Interviewer: The target is a pyridoxamine 5'-phosphate oxidase-like protein from Nocardia.

Target sequence: MPSFTDTHALSDAESLRRLGDISFGRIVYHRHALPTIQPVSHIVDAGVIFVHAEPHTLTLTPHRQAVAYEADTIDPATHAGWCVTVVGFAEDLTTRDIRTPLQHLLDVPHPHRVIRIRPEFITGTEYGPALHPIGNPGPESTHHNPSTS

Starting minibinder: NKFLERIFRKELKILRKEAYELVDKARKLKGKDQEKGYDIADELVNPLLSLEIFITKFERANKADEPAIIDEIEDAMQEIFKLKEELKEFIENS

Folding the sequences together gives this model.
């Protein structure tokens, strides 16, 4: 498939660092054997992803299960940015006694579910700007001097 | 071990296909039977996903790590087989 953007693979460490620079992503899990996707808030601490959401917006069961987590900064006009996808195991911490700095960092309302995702596989990709981004005009080139040619 | 990788991948493909066929049958149940069928189906799908993860880890592992990963693969396969039979019997008795 042709592409108008440069792509670069990110290391696991750089991928996690970038994931930690933002606070919003999507958890992907199975419920009733069907894939389900839910936007959620997150932090990254020590290579672990902590997410939270209102109780009724996640239908993920409380048992440990395999999930994916995705976050990105892709600009819809230029298609530049980065995308990080993590596959790992999620565990519901909502009812656990969490007396760690993470509880304060999340600033989680008491009824929210808190899910810990331990990464197993991390894929990070950086997309460079295209010369002519899809859906937008190319970079402005109106500085041509009309007097000589 | 490329031979074991091929065996594990073949088994995962078979187990996944059989499991989702049973899930489709459970979806056709009615009322509380459907709800119970879905509970078993959720328990079945999780070790299928774990099995994919562990097979991928095995494919990337060095020799020293392989035995522990094989144990995880075998445990996941045993759980899938057990839950697959449980779901099948539940559907047949519903």
């Amino acid at each position: 498939m042709p592409s108008f953007t440069d792509t670069h693979a990110l290391s696991d460490a750089e991928s996690l660092r970038r994931l930690g620079d933002i606070s919003f992503g999507r958890i992907v899990y199975h419920r009733h054997a069907l894939p389900t996707i839910q936007p959620v808030s997150h932090i990254v601490d020590a290579g672990v992803i902590f997410v939270h959401a209102e109780p009724h917006t996640l239908t993920l069961t409380p048992h440990r299960q395999a999930v994916a987590y995705e976050a990105d900064t892709i600009d819809p006009a230029t298609h530049a940015g980065w995308c990080v996808t993590v596959v790992g195991f999620a565990e519901d911490l909502t009812t656990r006694d969490i007396r760690t700095p993470l509880q304060h960092l999340l600033d989680v309302p008491h009824p929210h579910r808190v899910i810990r995702i331990r990464p197993e596989f991390i894929t990070g990709t950086e997309y460079g700007p295209a010369l002519h981004p899809i859906g937008n005009p190319g970079p402005e080139s109106t500085h041509h001097n009309p007097s000589t040619s | 071990n490329k031979f074991l990788e091929r065996i594990f991948r073949k088994e995962l493909k078979i187990l996944r296909k059989e499991a989702y066929e049973l899930v489709d049958k459970a979806r056709k149940l009615k009322g509380k039977d459907q709800e119970k069928g879905y509970d078993i189906a959720d328990e079945l799908v999780n070790p299928l996903l774990s099995l994919e993860i562990f097979i991928t880890k095995f494919e990337r592992a060095n020799k020293a790590d392989e035995p522990a990963i094989i144990d995880e693969i075998e445990d996941a396969m045993q759980e899938i087989f057990k839950l697959k039979e449980e779901l099948k019997e539940f559907i047949e008795n519903s």

Designer: All structures and binding effects here are computational predictions, not experimental measurements.

Interviewer: The first trial gives the binder glutamate in place of Asp42, glutamine in place of Val45, arginine in place of Leu49 and asparagine in place of Phe54. What do the originals touch?

Designer: Asp42 forms a salt bridge with the target's Arg31 and hydrogen-bonds to its His32 and Ala33 backbone. The others rest on target side chains: Val45 on His30 and Ala33, Leu49 on His30 and Ala66, Phe54 on Phe89. Predicted affinity falls sharply, with no reliable placement of the binder. Losing so much nonpolar surface together may be responsible.

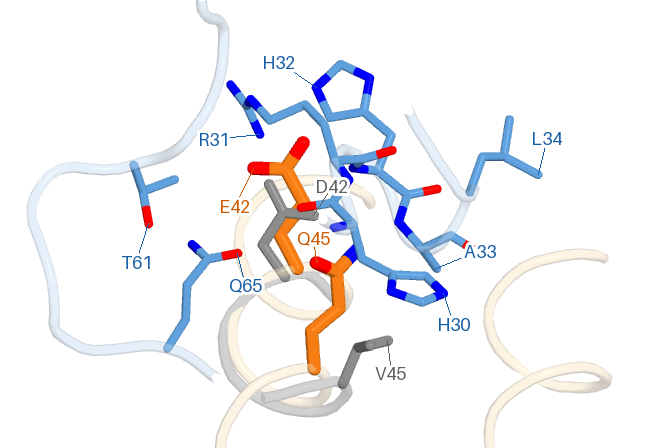
Glu42 and Gln45 overlaid on the earlier pose near target His30 to Leu34, with old side chains gray, new ones orange and target residues blue. Dashes in these pictures mark polar contacts in a single prediction; the description keeps to bonds found in a majority of the models.

Interviewer: What about leucine in place of Gln34 and lysine in place of Asp71?

Designer: Neither original keeps contact with the target. The pair outperforms the start in silico and becomes the template, the design that further replacements build on. The new residues make no lasting contact either, so the interface doesn't explain the gain.

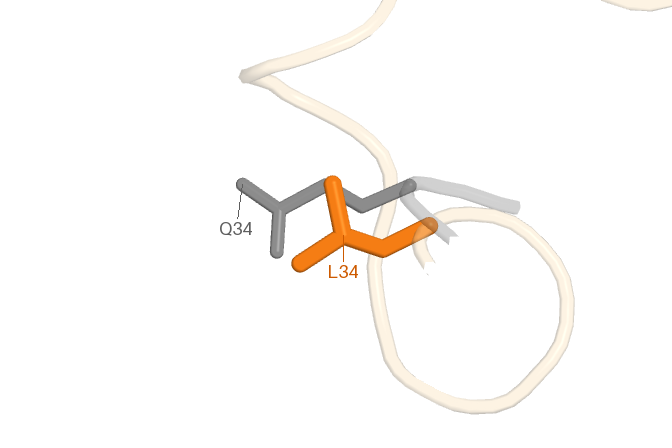
Leucine in place of Gln34, with no target residue close enough to draw.

Interviewer: Next come alanine in place of Tyr20, leucine in place of Glu43, proline in place of Asn46 and arginine in place of Lys57.

Designer: Tyr20 touches target Ala33, and Glu43 just grazes target His63. Asn46 hydrogen-bonds to the target backbone at Arg64 and Ala66, while Lys57 pairs with target Glu120. The calculation strongly disfavors this set and finds no convincing pose. Proline is one suspect, since it cannot make those hydrogen bonds and tends to bend helices.

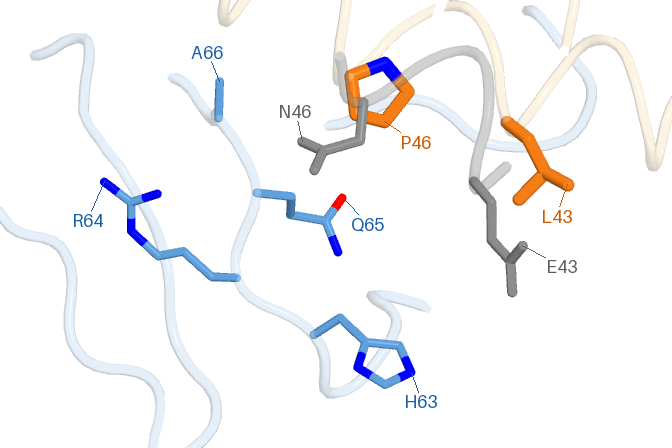
Pro46 and Leu43 beside target His63 to Ala66.

Interviewer: And glutamate in place of Asp39, valine in place of Ser50 and tyrosine in place of Phe54?

Designer: Ser50 and Phe54 lie against the target's Phe89, while Asp39 has no steady partner. Predicted affinity rises, making this the template. Val50 and Tyr54 both still meet Phe89. Valine may suit that greasy ring better than serine, though its contribution isn't isolated.

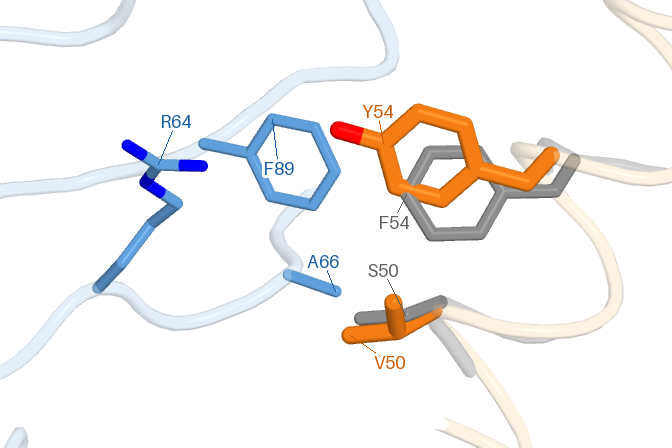
Val50 and Tyr54 with target Arg64, Ala66 and Phe89.

Interviewer: Suppose we put tyrosine in place of Glu43 and valine in place of Lys57.

Designer: Glu43 has no regular contact, whereas Lys57 bridges to target Glu120 and leans on target Phe121. This variant badly underperforms in silico. Tyr43 reaches the target's Thr61 and Val57 keeps Phe121, but the salt bridge disappears, plausibly accounting for part of the loss.

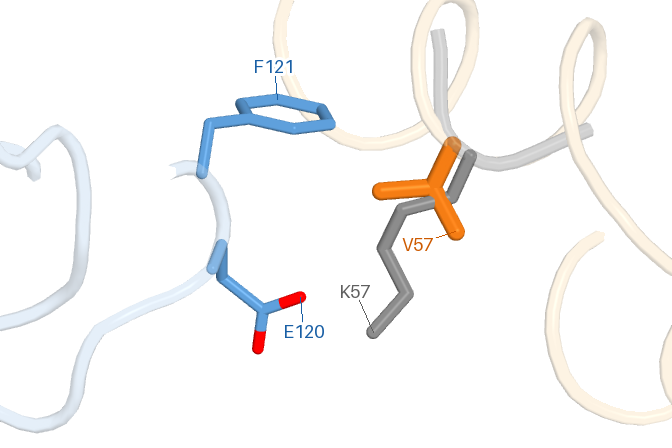
Val57 beside target Glu120 and Phe121.

Interviewer: How about leucine in place of Tyr38, tryptophan in place of Asp42, tyrosine in place of Val50 and alanine in place of Thr56?

Designer: Tyr38 contacts the target's His32, Asp42 its Arg31 and the backbone just beyond, Val50 its Phe89, and Thr56 its Phe121. The combination is heavily disfavored by the calculation. No dependable complex emerges, perhaps because large rings crowd spaces that held small side chains.

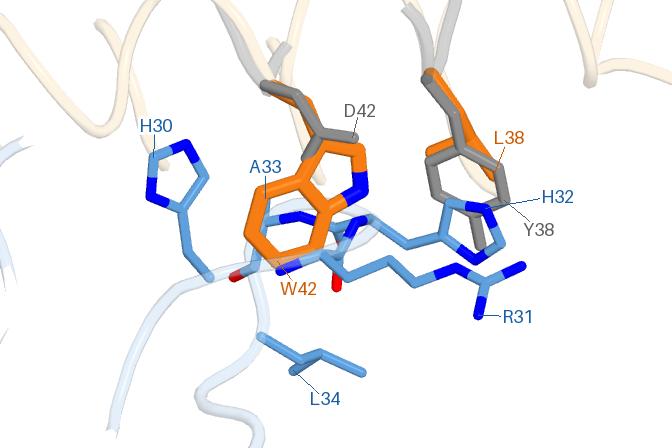
Trp42 and Leu38 overlaid on the earlier pose near target His30 to Leu34.

Interviewer: Another trial has proline in place of Lys13, tyrosine in place of Glu43 and alanine in place of Glu79.

Designer: None of the originals steadily touches the target. Predicted affinity drops steeply. Tyr43 meets target Thr61, but binder Arg27 loses its hydrogen bond to the target's His32 backbone, and binder Asp42 slips off target Arg31. Proline may distort the first helix, which carries Arg27.

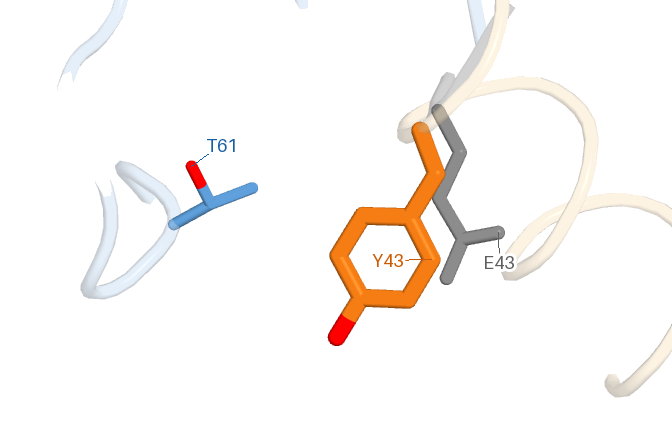
Tyr43 next to target Thr61.

Interviewer: What happens with tryptophan in place of Tyr38, tryptophan in place of Val50 and leucine in place of Thr56?

Designer: The originals sit on the target's His32, Phe89 and Phe121, respectively. In silico, the variant underperforms by a wide margin. Those contacts all persist, and Trp50 adds target Arg64, so the contacts don't explain it. The extra bulk might fit poorly.

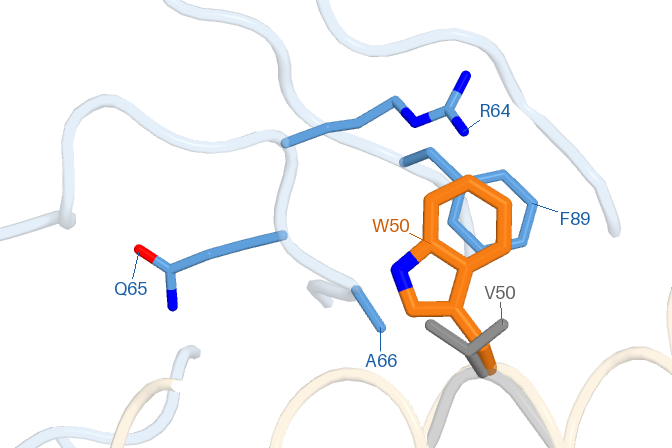
Trp50 with target Arg64, Gln65, Ala66 and Phe89.

Interviewer: And threonine in place of both Val50 and Ile55?

Designer: Val50 touches target Phe89, and Ile55 has no steady target partner. Predicted affinity falls a long way. Thr50 stays on Phe89, but binder Arg27 loses its backbone hydrogen bond to target His32. A hydroxyl may suit the ring less than a methyl, or Thr55 may unsettle the binder's fold.

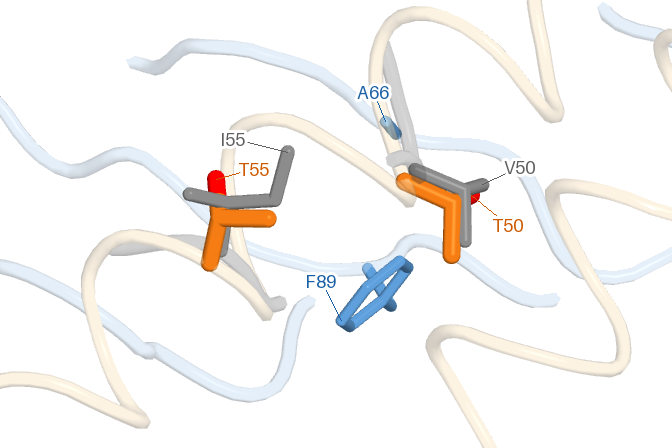
Thr50 and Thr55 with target Ala66 and Phe89.

Interviewer: Consider tyrosine in place of Glu43 with alanine in place of Glu86.

Designer: Neither glutamate holds on to the target. The calculation disfavors the pair. Tyr43 again finds target Thr61, while binder Asp42 loses contact with target Arg31, a trade that may not pay.

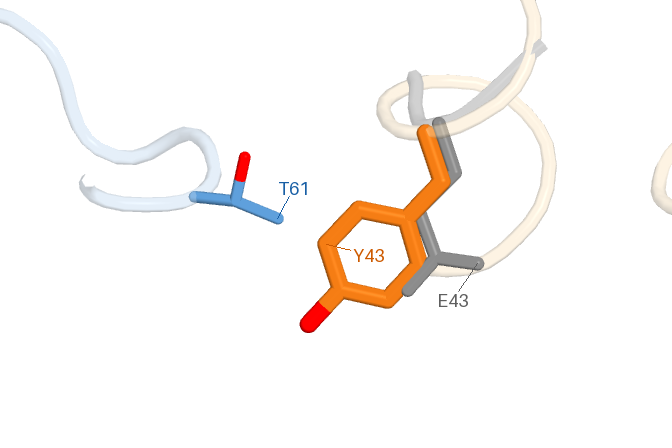
Tyr43 alongside target Thr61.

Interviewer: Now take glutamate in place of Val50, phenylalanine in place of both Ile53 and Lys57, and tyrosine in place of Arg60.

Designer: These face the target's strands: Val50 on Phe89, Ile53 on Val87, Phe89, Glu120 and Phe121, Lys57 on Glu120 and Phe121, and Arg60 on Phe121. The design greatly underperforms in silico, and its pose is uncertain. Putting charge against a nonpolar patch, crowding it and removing the salt bridge could each contribute.

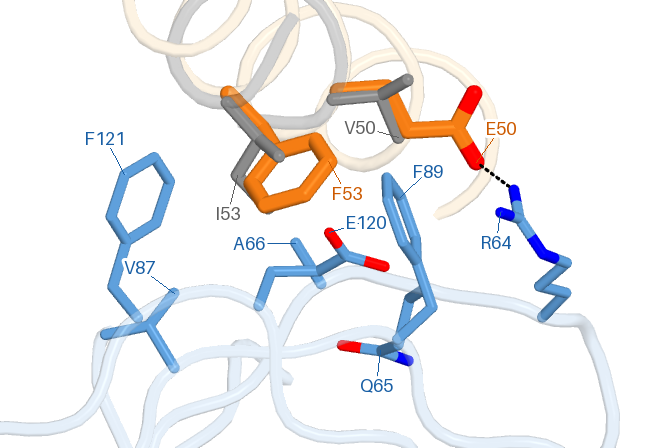
Phe53 and Glu50 near target Val87, Phe89, Glu120 and Phe121.

Interviewer: What of glutamine in place of Glu18, asparagine in place of both Leu49 and Leu83, and alanine in place of Glu79?

Designer: Only Leu49 has steady contacts, with target His30 and Ala66. The calculation favors this set, which becomes the template. Asn49 hydrogen-bonds to His30, so a small amide may complement that polar ring, although the accompanying replacements could also matter.

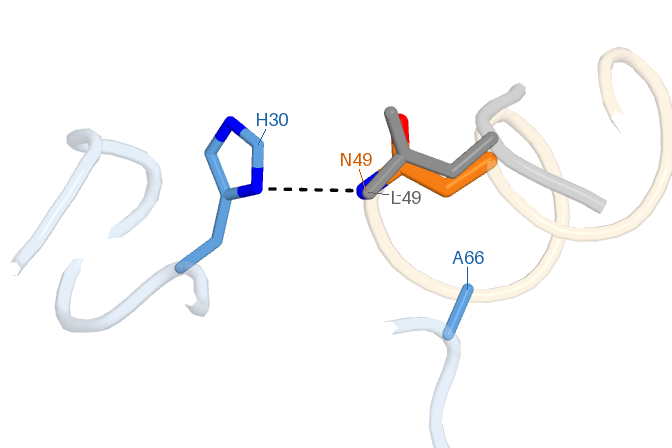
Asn49 with target His30 and Ala66.

Interviewer: Then tyrosine in place of both Asp42 and Asn46, leucine in place of Val45 and valine in place of Ile53?

Designer: Asp42 and Asn46 hydrogen-bond to the target backbone. Val45 touches the target's His30 and Ala33, and Ile53 its patch around Phe89. Predicted affinity plunges, and the binder has no trustworthy pose. The tyrosines are probably too long to reproduce those backbone bonds.

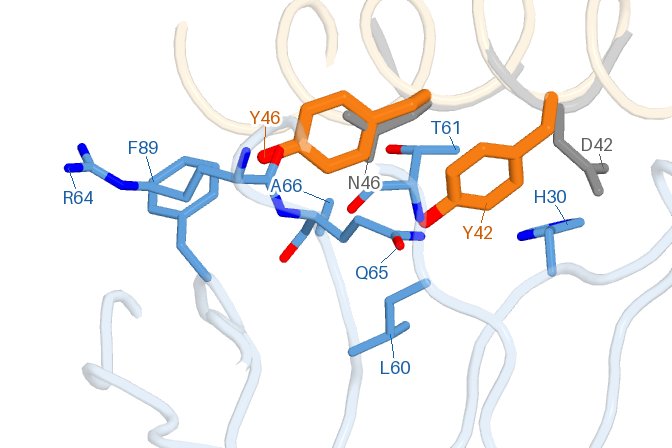
Tyr42 and Tyr46 overlaid on the earlier pose near target His30, Thr61 and Arg64 to Ala66.

Interviewer: How does it fare with tyrosine in place of Glu43, alanine in place of Pro47, glutamine in place of Glu74 and alanine in place of Ser94?

Designer: All the originals lack steady target contacts. This version outperforms the template in silico and takes over. Tyr43 now covers target Pro62 as well as Thr61, though binder Arg27 leaves target Leu34. Tyr43 also appears in disfavored variants, so context seems to matter. Removing the neighboring proline may relax the helix and seat the ring better.

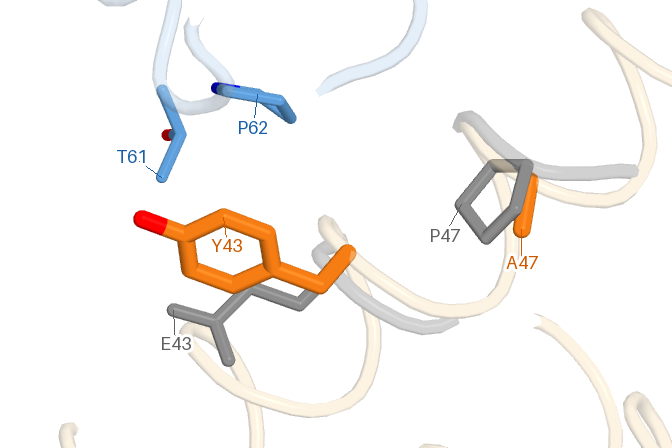
Tyr43 and Ala47 with target Thr61 and Pro62.

Interviewer: And arginine in place of Tyr38 with phenylalanine in place of Asp42?

Designer: Both originals contact target His32, with Asp42 also bonding to its backbone and touching target Arg31. The pair is strongly disfavored by the calculation. Arg38 keeps His32, but Phe42 turns to target Thr61 and Gln65. Binder Tyr20 and Arg27 lose their holds on target Ala33 and His32, suggesting that Asp42 helps anchor that loop.

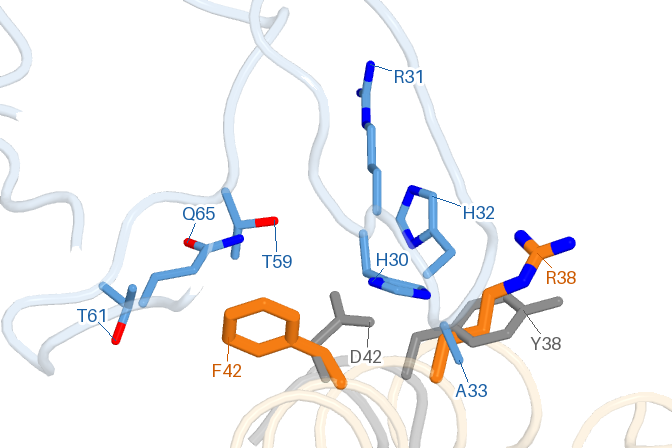
Phe42 and Arg38 near target His30 to Ala33, Thr61 and Gln65.

Interviewer: Which design comes out best?

Designer: The template carrying Gln18, Leu34, Glu39, Tyr43, Ala47, Asn49, Val50, Tyr54, Lys71, Gln74, Ala79, Asn83 and Ala94. Its predicted affinity is far above the start's, and its interface is modelled with confidence.

Final sequence: NKFLERIFRKELKILRKQAYELVDKARKLKGKDLEKGYEIADYLVNALNVLEIYITKFERANKADEPAIIKEIQDAMQAIFKNKEELKEFIENA

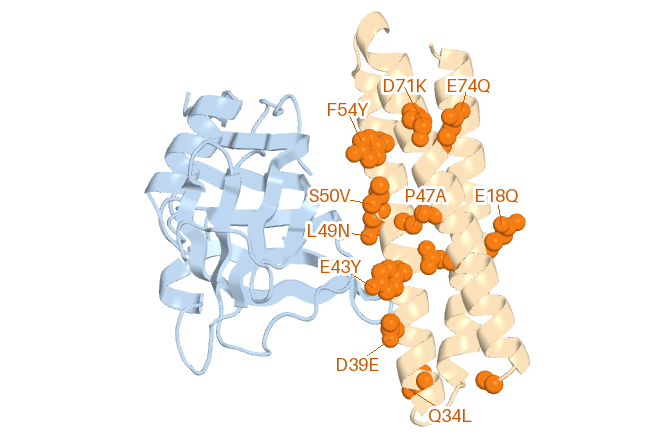
The final complex, target pale blue and binder pale orange, with side chains that differ from the start as orange spheres.

Interviewer: So what does this target want from a binder?

Designer: The predictions favor a binder whose second helix carries most of the interface. Short polar Asp42 and Asn46 bond to the target backbone, and Asn49 to its His30. Binder Tyr20, Val23, Arg27, Tyr38 and Val45 surround the target's His32 and Ala33 loop, while Tyr43, alongside Ala47, covers its Thr61 and Pro62.

Further along, compact nonpolar Val50 and Ile53 and aromatic Tyr54 meet target Phe89. Thr56 and Arg60 rest on target Phe121, and positive Lys57 pairs with target Glu120.

The calculation disfavors variants with rings at binder position 42, bulky or polar replacements for Val50, an uncharged position 57, or new prolines in helices. Since replacements always come in groups, each of these preferences remains an inference.